# Mutating a minibinder against a Chryseolinea soli monooxygenase

The target was antibiotic biosynthesis monooxygenase from Chryseolinea soli, or possibly one domain of it.

Target sequence: MKQIFIDKFVLPENAKAEFFQRMNYNRTFLKTQPGFISDAAYERTDEQGNLVVVTVAVWESEDAIAKAKAAVQNEYKRIGFNMPAMLERLKITIERATYHEIGE

Starting sequence of the helical, 83-residue minibinder: LSINERLRLIARIVIEEAKDKADDYEKLSDEELLRVMRKYAKKLSKESPEFRKSFRYNKHQFGEDSLIEGLAIKFKEYMRRRR

Backbone model:
């Protein structure tokens, strides 16, 4: 069954440049993974002046997204990137969930 | 709890557990501190349901190695600030 992986980030404006660099790297990496279907990224400014970014990645199966998650963790280790440390340092909040498409 | 709250919670619990030995740990290499943080994570996963739940959840999101590195970073910040 198709898996829709959605992250919602809220970040101060001064975190934008570094966050987008990492987001673009990750999006490029995900496109090479088996079972990747498509992705999209959206942004808005909230009432406090923070940037709100939503990323959507679509995977063909639960197995595909599980393997992709492991591949991302290994790639981050290889390049020396620590995502939880970046989130804390730049004061970025994240909400994350996986969905099924309605009407599949 | 949010992912961010769980990250802060596991760091707070490790710091409270380890703070009495901070002078000793300040002398460690980065590699040695990572080993110490891994030991605390194992210990606290057995002893504290609160730690276990949040560590497991975030391990699923980011991998164990990333969380252990994060704990070491937070403990180094703690050691620096307390002086």
């Amino acid at each position: 069954m198709k898996q829709i992986f959605i992250d919602k980030f809220v970040l101060p404006e001064n975190a934008k440049a570094e966050f987008f660099q990492r987001m673009n790297y990750n999006r490029t990496f995900l496109k090479t993974q088996p079972g990747f279907i498509s992705d999209a990224a959206y942004e808005r400014t909230d009432e406090q002046g923070n940037l709100v970014v939503v990323t959507v990645a679509v995977w063909e199966s639960e197995d595909a997204i599980a393997k992709a998650k492991a591949a991302v963790q290994n790639e981050y280790k290889r390049i020396g990137f620590n995502m939880p440390a970046m989130l804390e340092r730049l004061k970025i909040t994240i909400e994350r969930a996986t969905y099924h498409e309605i009407g599949e | 709890l949010s992912i961010n709250e769980r990250l802060r919670l596991i760091a707070r619990i490790v710091i409270e557990e380890a703070k009495d030995k901070a002078d000793d740990y300040e002398k460690l290499s980065d590699e040695e501190l990572l080993r110490v943080m891994r030991k605390y994570a194992k210990k606290l996963s057995k002893e504290s349901p609160e730690f276990r739940k949040s560590f497991r959840y975030n391990k699923h999101q980011f991998g164990e190695d990333s969380l252990i590195e994060g704990l070491a970073i937070k403990f180094k910040e703690y050691m620096r600030r307390r002086r």

The site included a nonpolar helical patch of the target (M83, P84 and L87), polar residues such as K77, N82 and E88, and a strand containing T93 and I94. The binder met it with helices 1, 4 and 5. All structures and binding outcomes here were computed, and none was measured experimentally.

Each mutant was made from, and compared with, the best design up to that point, called the parent sequence. Mutations always refer to the binder.

## 1. K59→D + E69→V

Per the model, K59→D + E69→V probably lowered affinity greatly. In the parent sequence, K59 on helix 4 had grazed target Q73, and E69 on helix 5 had hydrogen-bonded to target N82. A valine side chain cannot make that bond, but the mutant could not be placed reliably, and neither mutation could be blamed alone.

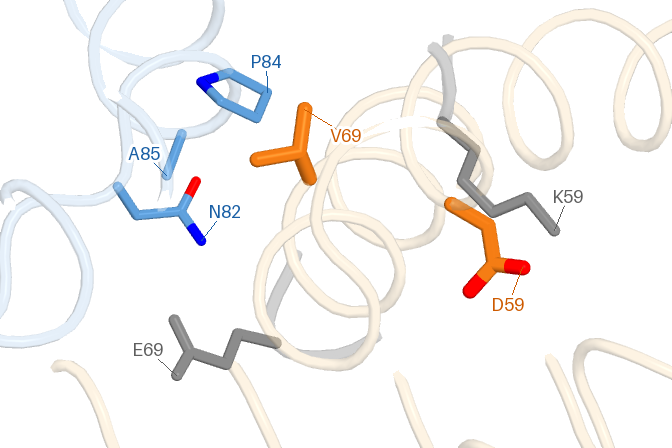
K59→D + E69→V overlaid on the parent pose, with old side chains gray, new ones orange, and target N82, P84 and A85 blue. Throughout, dashed lines are the polar contacts of just the one model drawn; some don't hold up in repeat predictions, and the text doesn't count them.

## 2. F62→D + S66→W

The binder received F62→D + S66→W, and the predicted outcome was a steep decline. F62 on helix 4 had rested against target M83, P84 and L87, while S66 on helix 5 touched P84 and made a backbone hydrogen bond to N82. No dependable binding mode emerged. A charge on the nonpolar patch, the bulk of tryptophan, or both may have been responsible.

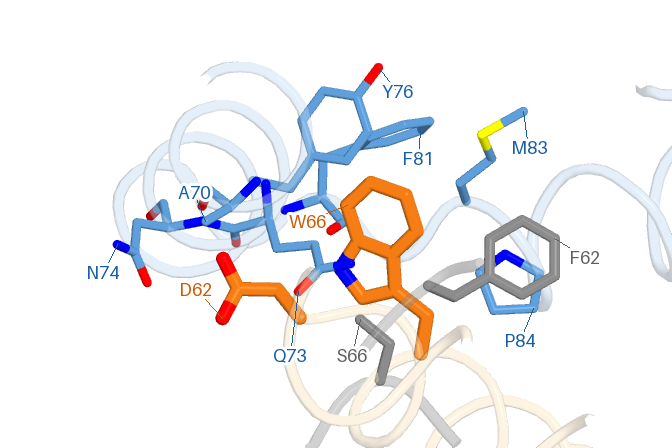
F62→D + S66→W overlaid on the parent pose, near target Y76, F81, M83 and P84.

## 3. E16→N + E69→R

In summary, E16→N + E69→R was a predicted improvement, and it became the parent sequence. Position 16 on helix 1 made no steady target contact before or after. R69 only brushed target K77 and N82, giving up the glutamate's hydrogen bond, but binder I73 now settled against N82. Binder H60 lost its hydrogen bond to target K69, and binder D65 its salt bridge to target K77. These contacts did not readily explain the gain.

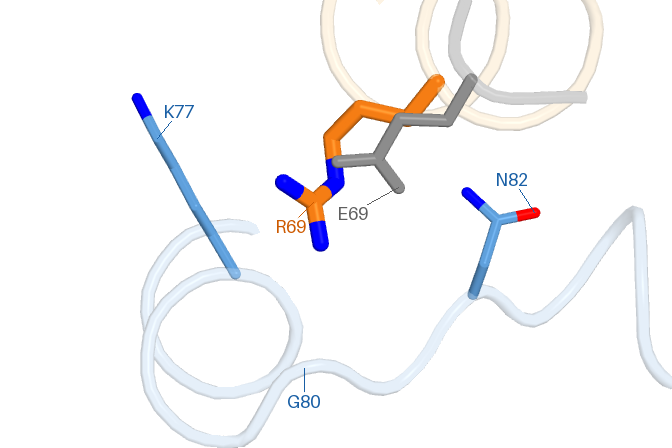
E69→R beside target K77, G80 and N82.

## 4. F62→W

According to the model, F62→W probably weakened binding sharply. Phenylalanine had fitted against target M83, P84 and L87, whereas the mutant's placement was uncertain. Tryptophan is also aromatic, so its larger double ring may have been the wrong shape for this patch.

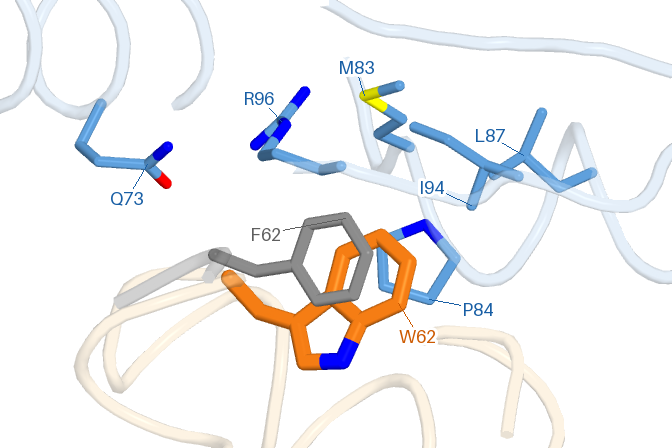
F62→W with target M83, P84, L87 and I94.

## 5. R69→K + I73→L

With R69→K + I73→L, predicted binding fell steeply. K69 of the binder only skimmed target N82. On the same helix, I73 had lain against target N82 and A85, while leucine kept just a glancing contact with A85. Binder R8 also lost its salt bridge to target E88. The returning polar contacts of binder H60 and D65 apparently did not compensate.

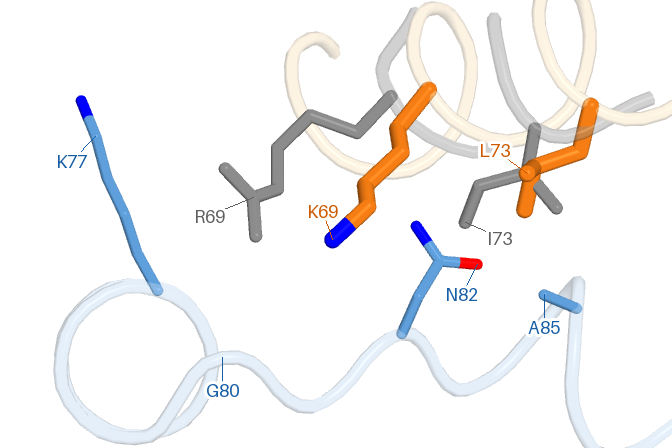
R69→K + I73→L near target K77, N82 and A85.

## 6. D65→L

The predicted verdict on D65→L was a large setback. D65 on helix 5 had leaned against target K77, and the mutant had no trustworthy pose. Even without a salt bridge, a negative charge near that lysine may have been useful, and leucine offered none.

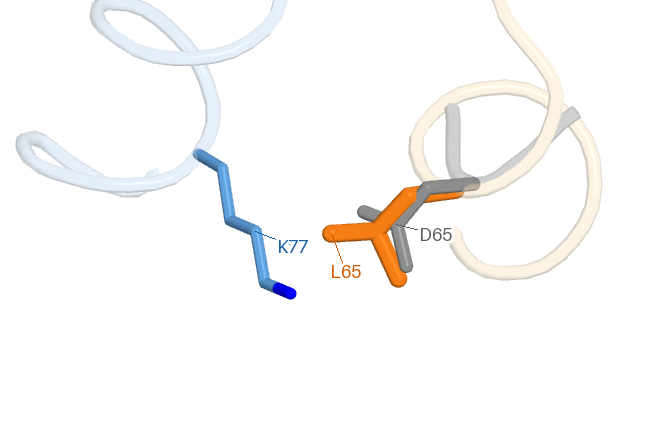
D65→L overlaid on the parent pose, beside target K77.

## 7. L7→F + R69→V

Per the model, L7→F + R69→V probably cost much affinity. F7 on helix 1 touched target P84 and E88 as leucine had, and V69 sat against target N82, but binder S66 lost contact with P84. The larger ring might have shifted the fit, although its effect could not be separated from the loss of arginine.

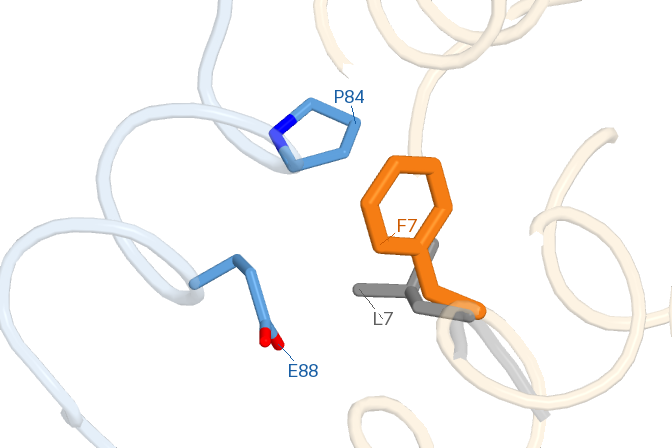
L7→F against target P84 and E88.

## 8. R69→L

The single mutation R69→L brought a large decline in computed binding. Leucine met target N82 more fully than arginine had, yet binder I73 lost its contact with N82, and binder L7 its contact with target E88. Closer packing at one position seemed to come at the expense of others.

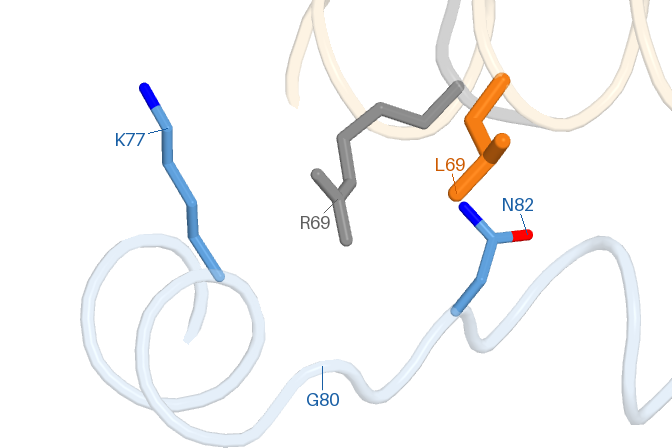
R69→L near target K77, G80 and N82.

## 9. F62→Y

F62→Y amounted to a major predicted setback. The mutant could not be positioned with confidence, although tyrosine adds only a hydroxyl to the ring that had covered target M83, P84 and L87. As with tryptophan, room may have been lacking, and burying a polar group without a partner is also costly.

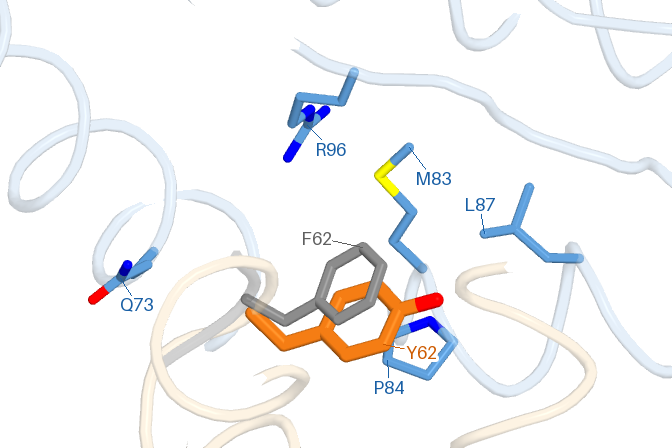
F62→Y overlaid on the parent pose, with target M83, P84 and L87.

## 10. I3→L

The model suggested that I3→L reduced affinity greatly. Both side chains, near the start of helix 1, touched target I94, so the contacts did not explain the loss. Isoleucine branches closer to the backbone, which possibly suited the strand's surface better.

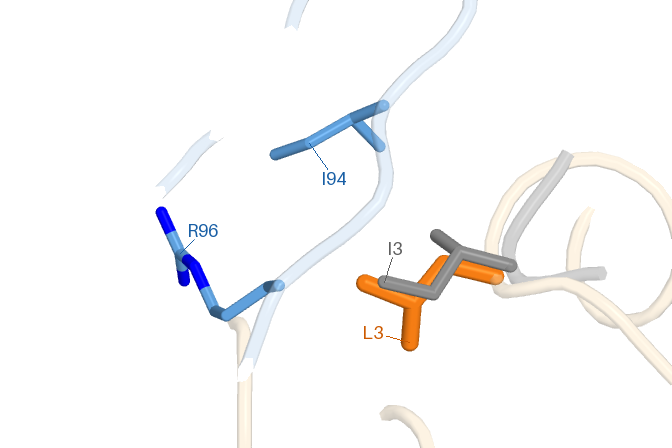
I3→L beside target I94 and R96.

## 11. L67→T + R69→E

After L67→T + R69→E, the expected outcome for binding was a severe decline. In the parent sequence, these helix 5 residues had made only light contacts, L67 with target P84 and R69 with target K77 and N82. The mutant found no reliable placement. The starting design had accommodated glutamate at position 69, which cast some suspicion on threonine without isolating it.

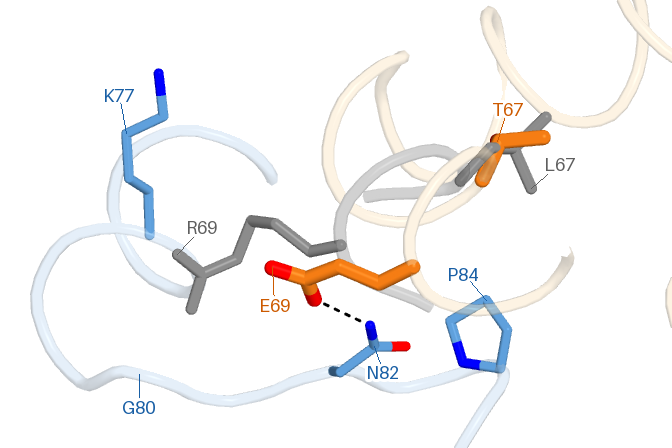
L67→T + R69→E near target K77, N82 and P84.

## 12. L7→V + R8→N

In short, L7→V + R8→N was a large predicted setback. On helix 1, L7 had nestled against target P84 and E88, and R8 had formed a salt bridge with E88. Both replacements were shorter, and asparagine was uncharged, so either contact could have suffered. The pose was too uncertain to tell.

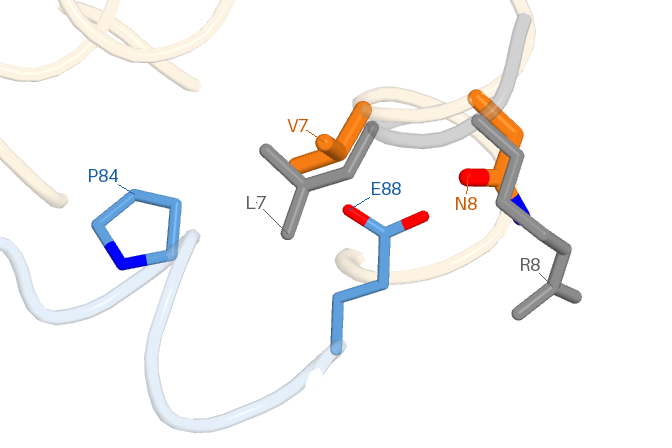
L7→V + R8→N with target P84 and E88.

## 13. R69→T

Per the model, R69→T probably lowered affinity. Threonine scarcely reached target N82, and binder I73 came away from that residue, as it had with leucine at position 69. Binder H60, D65 and K74 regained polar bonds to target K69, K77 and E88, respectively. Extra hydrogen bonds and salt bridges were thus no guarantee of a better prediction.

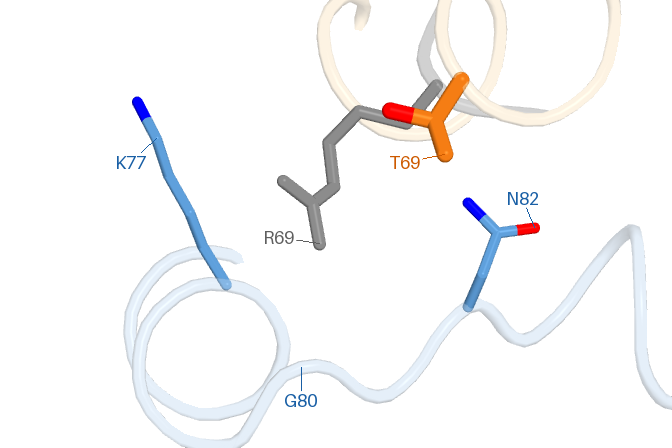
R69→T beside target K77, G80 and N82.

## 14. S66→Q

The binder received S66→Q, and predicted binding improved. Glutamine kept serine's backbone hydrogen bond to target N82 and its contact with P84. It also lay against target Y76 and N82 and hydrogen-bonded to the backbone of F81 and M83. Its longer, amide-tipped side chain likely reached groups that serine could not. Binder L7 lost contact with target E88, but the mutant became the parent sequence.

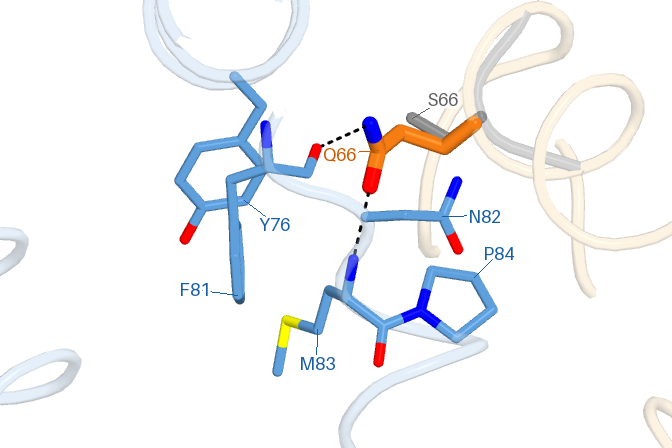
S66→Q among target Y76, F81, N82, M83 and P84.

## 15. N4→A + D65→W

The computed verdict on N4→A + D65→W was a major setback. N4 on helix 1 had hydrogen-bonded to the backbone of target I92 and I94 and touched T93, whereas alanine merely grazed target E88. W65 still contacted target K77, but without a complementary charge. The lost hydrogen bonds were a plausible cause, though neither mutation was tested alone.

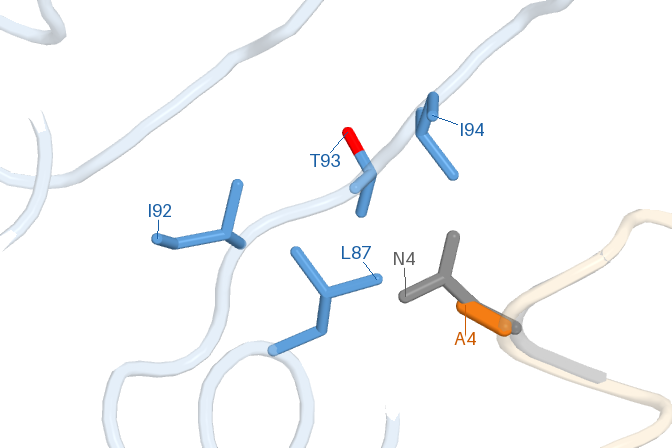
N4→A near target L87, I92, T93 and I94.

## 16. K53→E + G70→F

According to the model, K53→E + G70→F probably boosted affinity, and both mutations entered the parent sequence. Position 53 on helix 4 had no stable target contact in either form. G70 on helix 5 had only brushed target N82, while phenylalanine spread across P84, A85 and E88. Filling that space was the likelier source of the gain, but a contribution from the charge reversal could not be excluded.

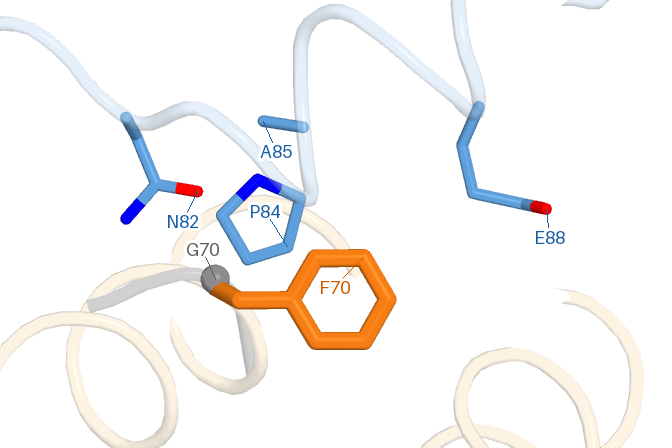
G70→F with target N82, P84, A85 and E88.

## 17. K74→I

With K74→I, predicted binding was essentially unchanged, and the parent sequence was kept. K74 on helix 5 had made faint contact with target E88, and isoleucine made no lasting contact at all. The lysine apparently contributed little in this background.

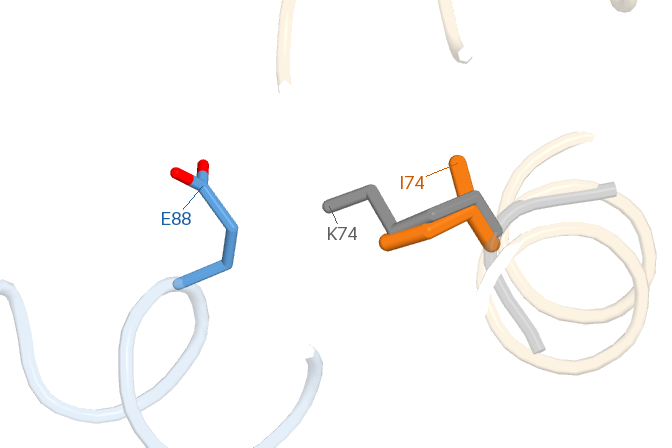
K74→I beside target E88.

## What the target wanted from a binder

The best design was mutant 16, which carried E16→N + K53→E + S66→Q + E69→R + G70→F. It was predicted to bind far better than the starting design, with a confidently modelled interface.

Final sequence: LSINERLRLIARIVINEAKDKADDYEKLSDEELLRVMRKYAKKLSKESPEFRESFRYNKHQFGEDQLIRFLAIKFKEYMRRRR

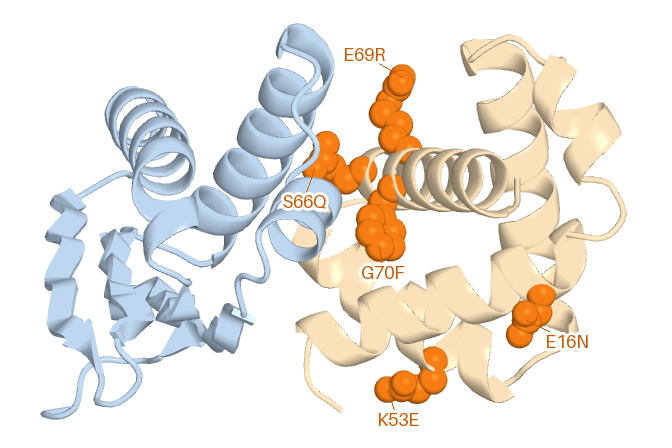
The final complex, with the target pale blue, the binder pale orange, and side chains that differ from the start as orange spheres.

The predictions favored closely fitted nonpolar side chains around target P84: phenylalanine at binder position 62 and, on the evidence of paired mutations, phenylalanine at 70 and leucine at 7. Isoleucine was preferred at binder position 3, against target I94, and possibly at 73, against target N82 and A85.

Among polar residues, they favored amides that reached the target backbone, namely binder Q66 and probably N4. The best design also kept binder R8 opposite target E88 and binder D65 beside target K77. Arginine fared best at binder position 69 despite the like charge of target K77, perhaps partly by helping to seat binder I73.

The predictions disfavored larger or more polar rings at binder position 62, leucine at 3 or 65, and leucine or threonine at 69. They gave no support to assuming that a conservative mutation was safe, or to pursuing a salt bridge for its own sake: every mutant that restored the bridge between binder D65 and target K77 was predicted to bind worse.